Scientist: The site on our target, the toxin RelG from Bacillota, has a phenylalanine on a strand, beside a helical surface of leucines, valine and lysines. The binder is a nanobody, numbered straight along its chain.

Target sequence: MRYNVVFSKTALKQLKKMDNYTKLMLVNWIEKNLGNCEDPRIYGKALKGNLKNQWRYRVGDYRILCNIEDDKLIILVINVGHRREIYK

Starting nanobody: EVQLVESGGGLVQPGGSLRLSCAASGVTADDTLMGWFRQAPGKGREFVATHYRSDTERRTNYADSVKGRFTISRDNAGNSVYLQMNSLRAEDTAVYYCLFLPIVDGDGYRINLYWGQGTQVTVSS

Here is the predicted structure of the unmutated complex.
């Protein structure tokens, strides 16, 4: 069973605000580690108080917040951004 | 189904010029990022230049090491990107990889990154 990554409108807007180098580094990481993966939970950590489907990944100073929809085999990227700005 | 066709590499003397080309096909997207990364032997993949295009915006970005020497350009309507490399130096020797990042709106946004097979650029006296 393999997961697909899609981005929310909010995450896309956040990604578009980044400089191109940072944007590409994050997209590359997401595709390499999460794209078509069998276990989306291997690299990140559950968010505090989460049942099991809200997941956070760290790429340098950046954070990727996702909702893992196991029934649809989708990793929905909710937010991407610098660690100081993302939890809003 | 997405295909990237790269060309233009080769051997050149220091101070010389080369022009790289990359054409993408197999997907339609309003927003696209195209450009180049490079990889020298024994090193990681390094950003070179990108061109972003949407309905309302065109942007280029360059690595500091190539600013003023390299120029990225793009087809008016298509998905072809070009890198004019002038004043080449030995440290520019690398395999140059084209990248294509279409943003496709559907059931969520699909953002996939496609890489070309690479083209060798060698700068040697």
């Amino acid at each position: 069973m393999r997961y697909n990554v899609v981005f929310s409108k909010t995450a896309l807007k956040q990604l578009k605000k980044m400089d191109n180098y940072t944007k590409l580094m994050l997209v590359n990481w997401i595709e390499k580690n999460l794209g078509n993966c069998e276990d989306p939970r291997i690299y990140g950590k559950a968010l505090k108080g989460n049942l099991k489907n809200q997941w956070r990944y760290r790429v340098g100073d950046y954070r990727i917040l996702c909702n893992i929809e196991d029934d649809k085999l989708i990793i929905l990227v909710i937010n991407v951004g610098h660690r100081r700005e993302i939890y809003k | 189904e997405v295909q990237l066709v790269e060309s233009g590499g080769g051997l050149v003397q220091p101070g010389g010029s080369l022009r790289l080309s990359c054409a993408a096909s197999g997907v339609t997207a309003d927003d696209t990022l195209m450009g180049w990364f490079r990889q020298a032997p024994g090193k990681g993949r390094e950003f070179v230049a990108t061109h972003y295009r949407s309905d309302t915006e065109r942007r280029t970005n360059y690595a500091d090491s190539v600013k003023g020497r390299f120029t990225i350009s793009r087809d008016n309507a298509g998905n072809s990107v070009y890198l004019q490399m002038n004043s080449l130096r030995a440290e520019d020797t690398a395999v140059y990889y084209c990248l294509f990042l279409p943003i496709v709106d559907g059931d969520g946004y699909r953002i996939n990154l496609y890489w070309g097979q690479g083209t060798q650029v060698t700068v040697s006296s």

How do the two meet?

Colleague: Every structure and outcome here is a computed prediction, with no assay behind it. That phenylalanine is the target's F7, and the nanobody's CDR3 pairs with its backbone through Y109. Binder residues L33, F37, L99 and L113 gather around the target's L24, while L101 rests on its V27. On the polar side, the binder's D31 forms a salt bridge with target K16, and its T50 hydrogen-bonds to target N20.

Scientist: What happens with I111P+N112T, in CDR3?

Colleague: The pair ranks better and becomes the parent sequence. I111 lay against the target's F7 and V27, whereas proline nestles among F7, L12 and L15. Position 112 only grazes target E31 either way. Binder Y52 gains packing on target K23, though I103 and Y109 lose some of theirs. Proline's compact ring may suit this hydrophobic patch and stiffen the loop, but the two replacements aren't tested separately.

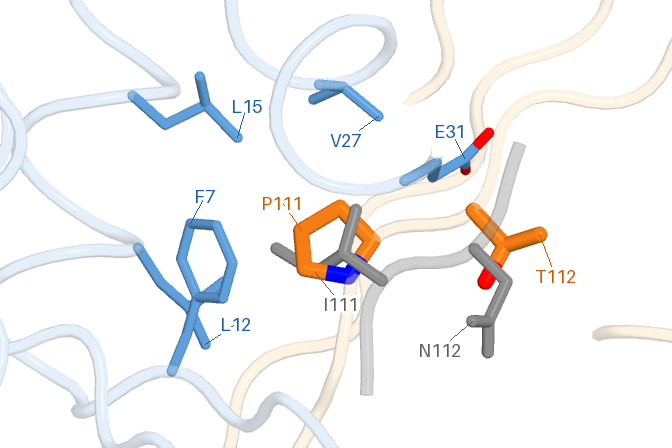
I111P+N112T near target F7, L12, L15, V27 and E31, with old side chains gray, new ones orange and target residues blue. Only one of the repeated predictions is pictured each time, with dashes for its possible hydrogen bonds; the text counts only contacts that most of the models share.

Scientist: And L101I, in the same loop?

Colleague: Predicted affinity is far lower. L101 packs against the target's V27, and with isoleucine the complex has no reliable pose. Isoleucine is just as hydrophobic but branches closer to the backbone, so shape probably matters here. Leucine stays.

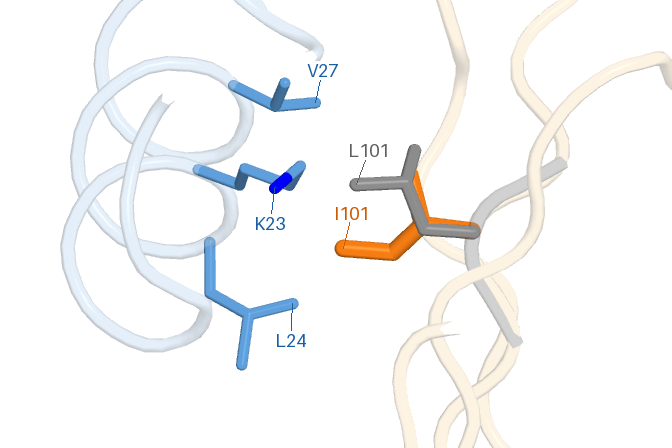
L101I laid onto the parent's pose, near target K23, L24 and V27.

Scientist: How does L113R fare, toward the end of CDR3?

Colleague: It is strongly disfavored by the calculation and is dropped. L113 helps cover the target's L24, and the arginine variant can't be placed with confidence. Burying a charge against leucine is a likely penalty.

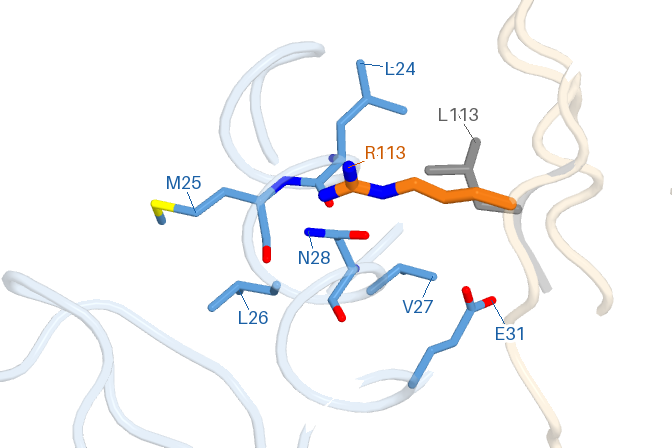
L113R laid onto the parent's pose, near target L24, V27, N28 and E31.

Scientist: What about L33R+P111L, in CDR1 and CDR3?

Colleague: That comes out far behind in the prediction, so the parent stands. L33 sits against target N20, K23 and L24, and P111 against F7, L12 and L15. No dependable pose emerges after the change. Arginine may be repelled by K23, or leucine may crowd the proline's niche; this round can't say which.

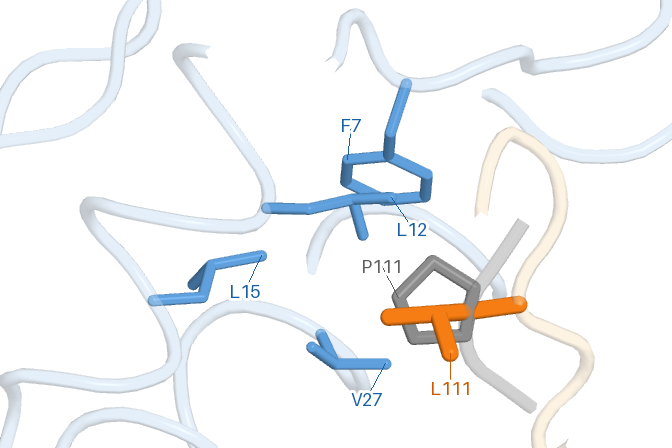
P111L with target F7, L12, L15 and V27.

Scientist: What does G106L+Y109V do in CDR3?

Colleague: The ranking is about the same, and the pair isn't adopted. Position 106 only brushes the target as either residue. V109 keeps the backbone hydrogen bond that Y109 makes with target F7. That bond needs no particular side chain, which may be why the ring is dispensable here.

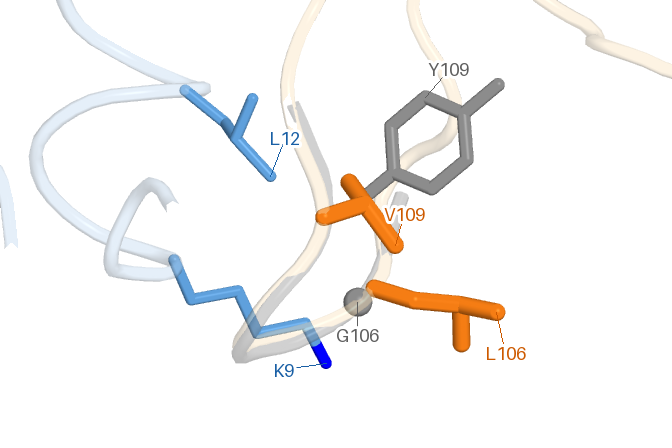
G106L+Y109V with target K9 and L12.

Scientist: And L99R, at the start of that loop?

Colleague: It underperforms badly in silico, and leucine remains. L99 leans on the target's L24, while arginine leaves the binding mode uncertain. As at position 113, I infer that a charge is unwelcome in this nonpolar cluster.

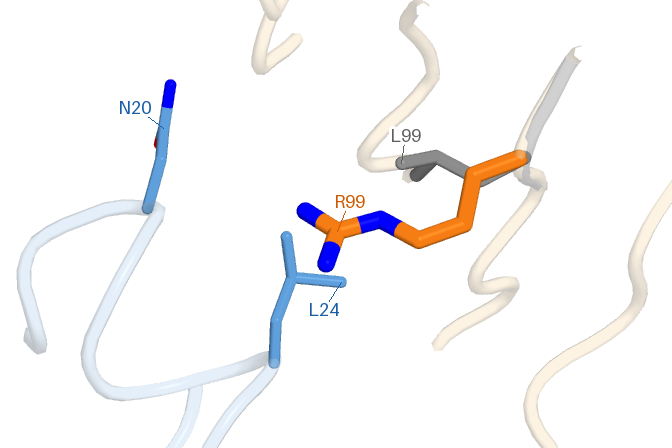
L99R laid onto the parent's pose, near target N20 and L24.

Scientist: How about E57D, in CDR2?

Colleague: Predicted affinity is higher, and D57 joins the parent sequence. Neither residue holds a steady contact with the target, so the contacts don't explain the gain. The replacement keeps the negative charge and shortens the side chain by one carbon.

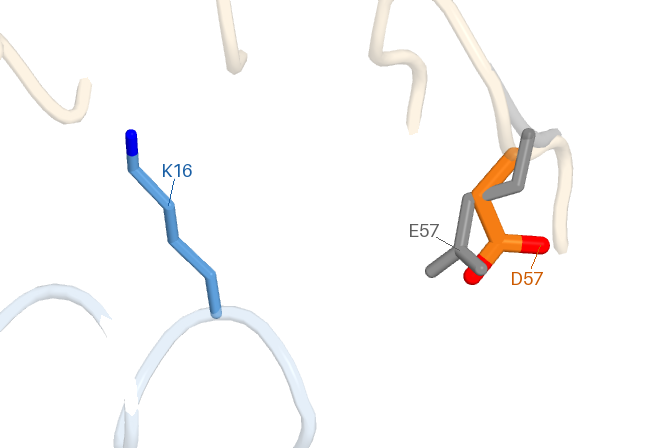
E57D with target K16.

Scientist: Where does D107L+R110Y, in CDR3, land?

Colleague: Far behind the parent in the prediction, so it is discarded. D107 packs against target K9 and hydrogen-bonds to its backbone, but leucine makes no lasting contact. Y110 keeps arginine's packing on target V5 and F7, adds I30 and E31, and bonds to the E31 backbone. Meanwhile, binder G108 loses its backbone bond to F7. The new packing seems not to repay the lost anchoring along the strand.

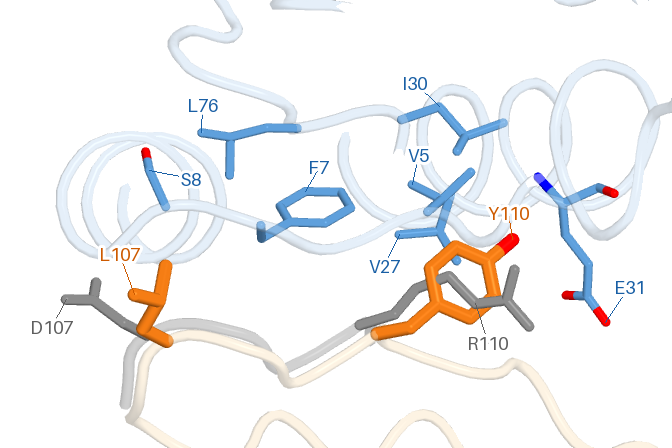
D107L+R110Y with target V5, F7, I30 and E31.

Scientist: What of L99I+G108L, also in CDR3?

Colleague: The calculation sees little difference, and the parent is retained. I99 packs on target L24 as leucine did. L108 preserves glycine's backbone bond to F7 and adds contact with V6, while binder I103 regains target L12. Both positions appear to tolerate these nonpolar side chains, without a clear benefit.

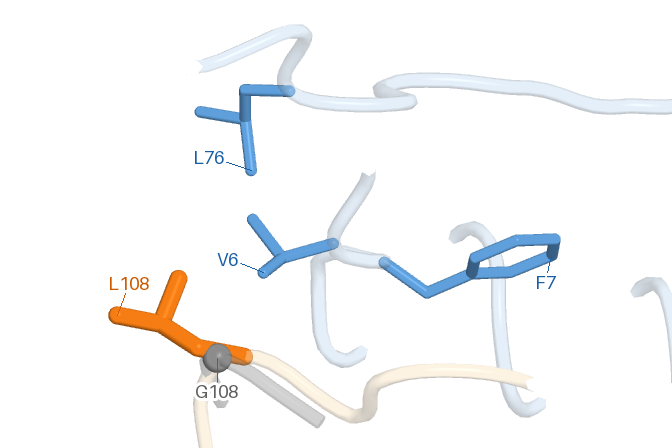
G108L with target V6, F7 and L76.

Scientist: And D105E+R110Y, in that same loop?

Colleague: It ranks much worse and isn't kept. E105 maintains aspartate's salt bridge to target K16 and also packs against it. Y110 touches V5 but gives up arginine's contact with F7. The binder's D107 and G108 lose their bonds to the K9 and F7 backbones. Tyrosine at 110 has again accompanied weaker strand pairing, which makes it the likelier cause, though it isn't isolated.

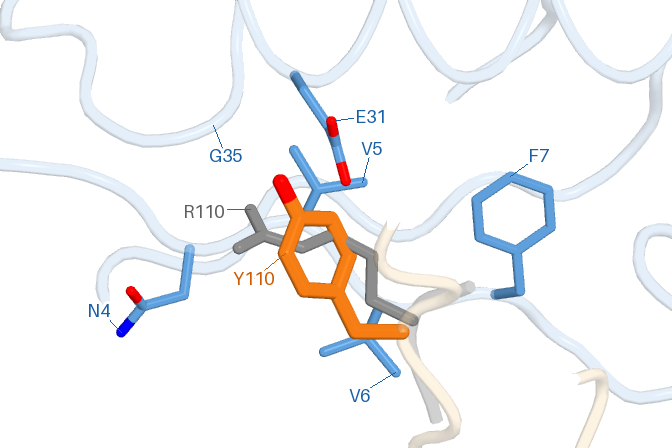
R110Y with target V5, F7, E31 and G35.

Scientist: What does R59L do in CDR2?

Colleague: It is disfavored by the calculation, so arginine stays. R59 hydrogen-bonds to the target backbone at K16 and M18, although its charge lies close to K23. Leucine removes that possible repulsion but keeps only the main-chain bond to N20. A side chain unable to hydrogen-bond probably fits this polar spot poorly.

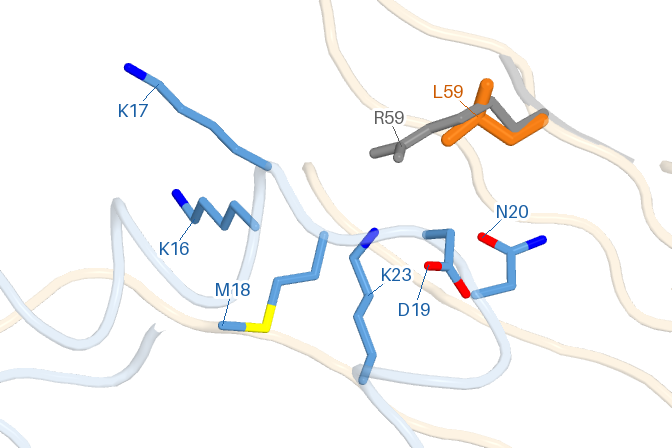
R59L with target K16, M18, N20 and K23.

Scientist: And R59T+V104G, across CDR2 and CDR3?

Colleague: This outperforms the parent in silico and takes its place. T59 hydrogen-bonds to target N20, giving up arginine's bonds to K16 and M18 along with the like charge near K23. V104 scarcely reached target L12, whereas G104 bonds to K16 through its own backbone, perhaps because glycine lets the loop turn more freely. Binder P111 gains target V27, and D105 loses its salt bridge with K16. This round alone can't assign the credit.

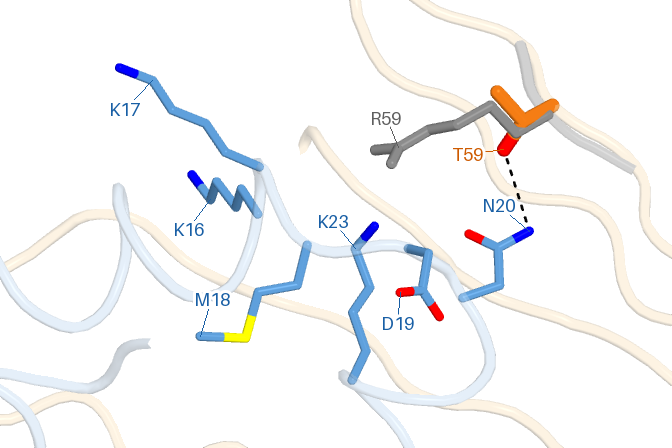
R59T with target K16, M18, N20 and K23.

Scientist: What happens with D30S+T59R, in CDR1 and CDR2?

Colleague: It comes out about level in the prediction, and neither replacement is carried forward. D30 had no stable contact, and serine just skims target K16. R59 recovers its bonds to the K16 and M18 backbones, still near K23, and binder D105 bridges to K16 again.

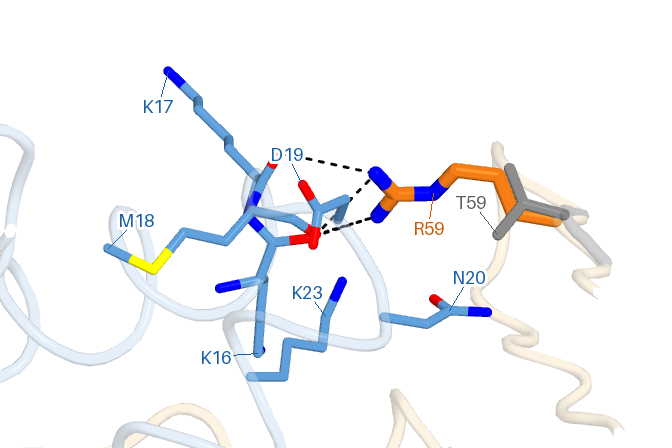
T59R with target K16, M18, N20 and K23.

Scientist: And D30S by itself?

Colleague: Predicted affinity is essentially unchanged, so D30 remains. Serine again skims target K16, and the D105 salt bridge returns without arginine at 59. Together, these two rounds suggest that threonine and arginine serve about equally there, which points to V104G as the likelier source of the earlier gain.

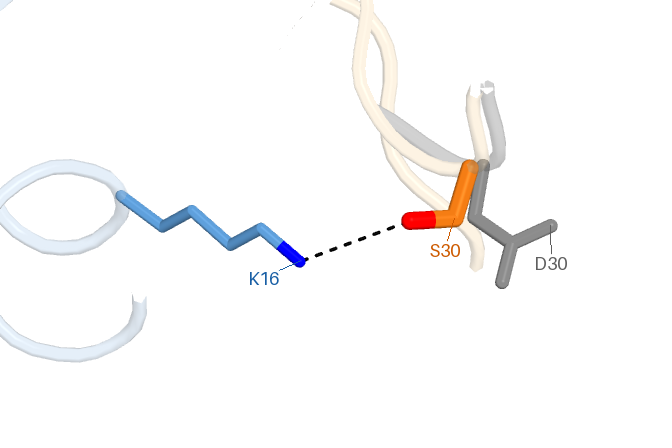
D30S with target K16.

Scientist: How does R110G+T112I, in CDR3, compare?

Colleague: It ranks far worse and is set aside. In this parent, R110 packs on target V5 and G35 and hydrogen-bonds to the G35 backbone. Glycine offers only a backbone bond to V5, while position 112 still hardly touches E31. Binder D105 regains its bridge to K16, but D107 loses its packing on K9, and Y109 loses both L12 and its bond to F7. Arginine may hold this stretch in register, although T112I could contribute to the loss.

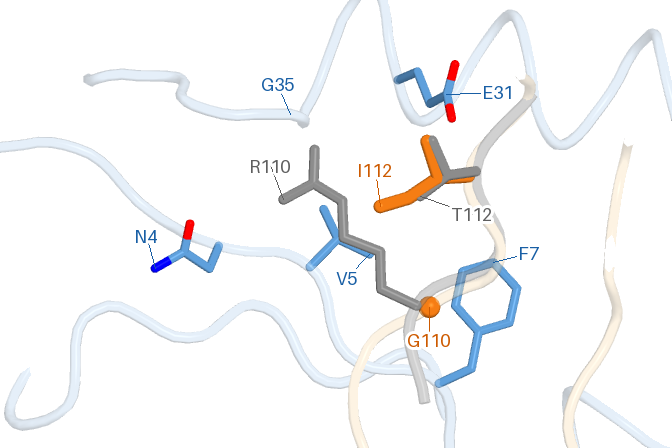
R110G+T112I with target V5, F7, E31 and G35.

Scientist: What about R58G, in CDR2?

Colleague: The calculation is indifferent, and we keep R58. Neither residue engages the target steadily. Binder D31 loses its salt bridge with target K16 at no evident cost, so that bridge may not be essential.

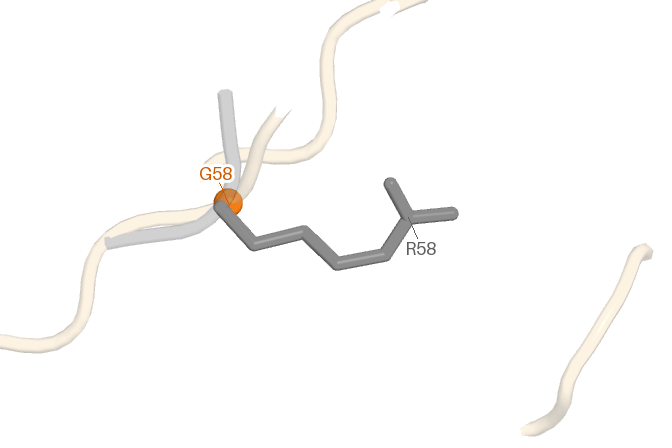
R58G, with no target residue close enough to be drawn.

Scientist: And Y52T+D107Y, in CDR2 and CDR3?

Colleague: Predicted affinity is lower, and the parent holds. T52 trades tyrosine's packing on target K23 for a hydrogen bond to N20, while binder T59 loses its own bond to N20. Y107 packs against target S8, K9 and L76 but lacks aspartate's bond to the K9 backbone. Binder D31 shifts its salt bridge from K16 to K23. Either replacement could be responsible, since each gives up an existing contact.

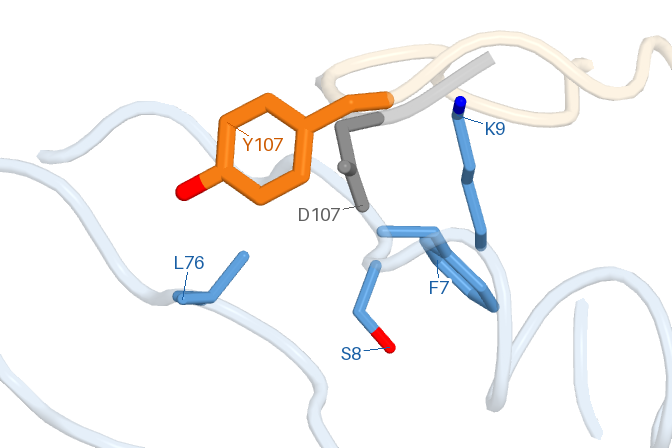
D107Y with target F7, S8, K9 and L76.

Scientist: How does Y52T+G108S do, in the same two loops?

Colleague: It falls far behind in the prediction and isn't taken up. The parent has Y52 on target K23 and G108 paired with F7, but the variant yields no trustworthy pose. Position 108 accepted leucine in an earlier parent, so serine's size is an unlikely explanation. Suspicion falls on losing the tyrosine ring, though Y52T never appears alone.

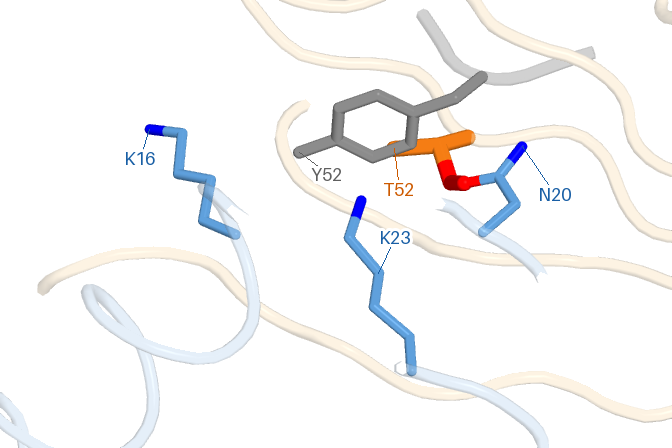
Y52T with target K16, N20 and K23.

Scientist: And R110Y+T112D, in CDR3?

Colleague: The calculation strongly disfavors it, leaving the parent unchanged. The variant has no well-defined pose, so its contacts can't be read. It removes the arginine that grips target V5 and G35, and it puts an acid at a position bordering the acidic E31. Both could hurt.

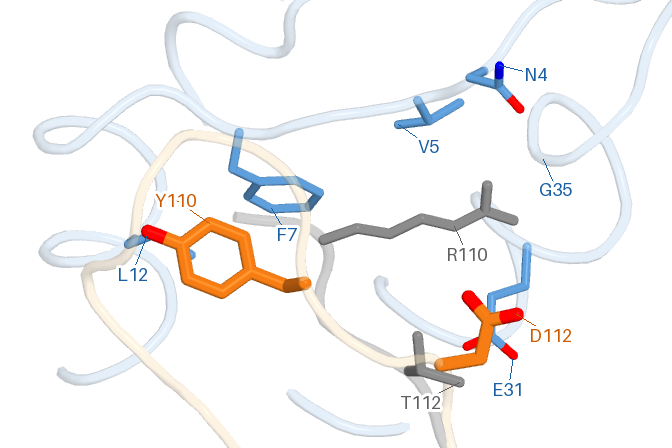
R110Y+T112D laid onto the parent's pose, near target V5, F7, E31 and G35.

Scientist: Which design is best overall?

Colleague: The one carrying E57D+R59T+V104G+I111P+N112T. It ranks far better than the start, and its interface is predicted with confidence.

Final nanobody: EVQLVESGGGLVQPGGSLRLSCAASGVTADDTLMGWFRQAPGKGREFVATHYRSDTDRTTNYADSVKGRFTISRDNAGNSVYLQMNSLRAEDTAVYYCLFLPIGDGDGYRPTLYWGQGTQVTVSS

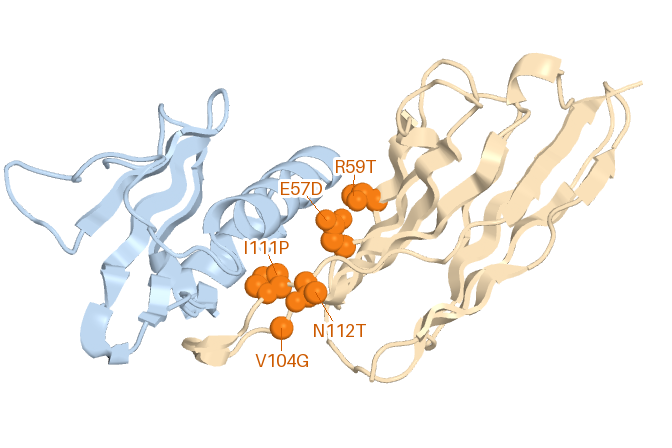
The whole final complex, with the target pale blue, the binder pale orange and side chains that differ from the start as orange spheres.

Scientist: So what does this target want from a binder?

Colleague: The predictions favor nonpolar cover for the target's L24 and V27, supplied by binder L33, F37, L99, L101 and L113. They disfavor arginine at 99 or 113, and even isoleucine at 101, although 99 appears to accept it. The best design also sets a compact proline at 111 against target F7, L12, L15 and V27.

Along the target's strand, the predictions favor backbone pairing from binder positions 108 and 109 to F7, with some freedom in those side chains. D107 bonds to the target backbone at K9, and R110 at G35. Every variant replacing either ranks worse, though always with a second replacement present.

Around target N20, they favor hydrogen-bonding side chains such as the binder's T50, N61, and threonine or arginine at 59, where leucine does worse. They also lean toward Y52 against target K23, glycine at 104 beside K16 and, for reasons the contacts don't reveal, aspartate at 57. Above all, they disfavor charge in the hydrophobic cluster and extra packing that comes at the cost of hydrogen bonds to the target's backbone.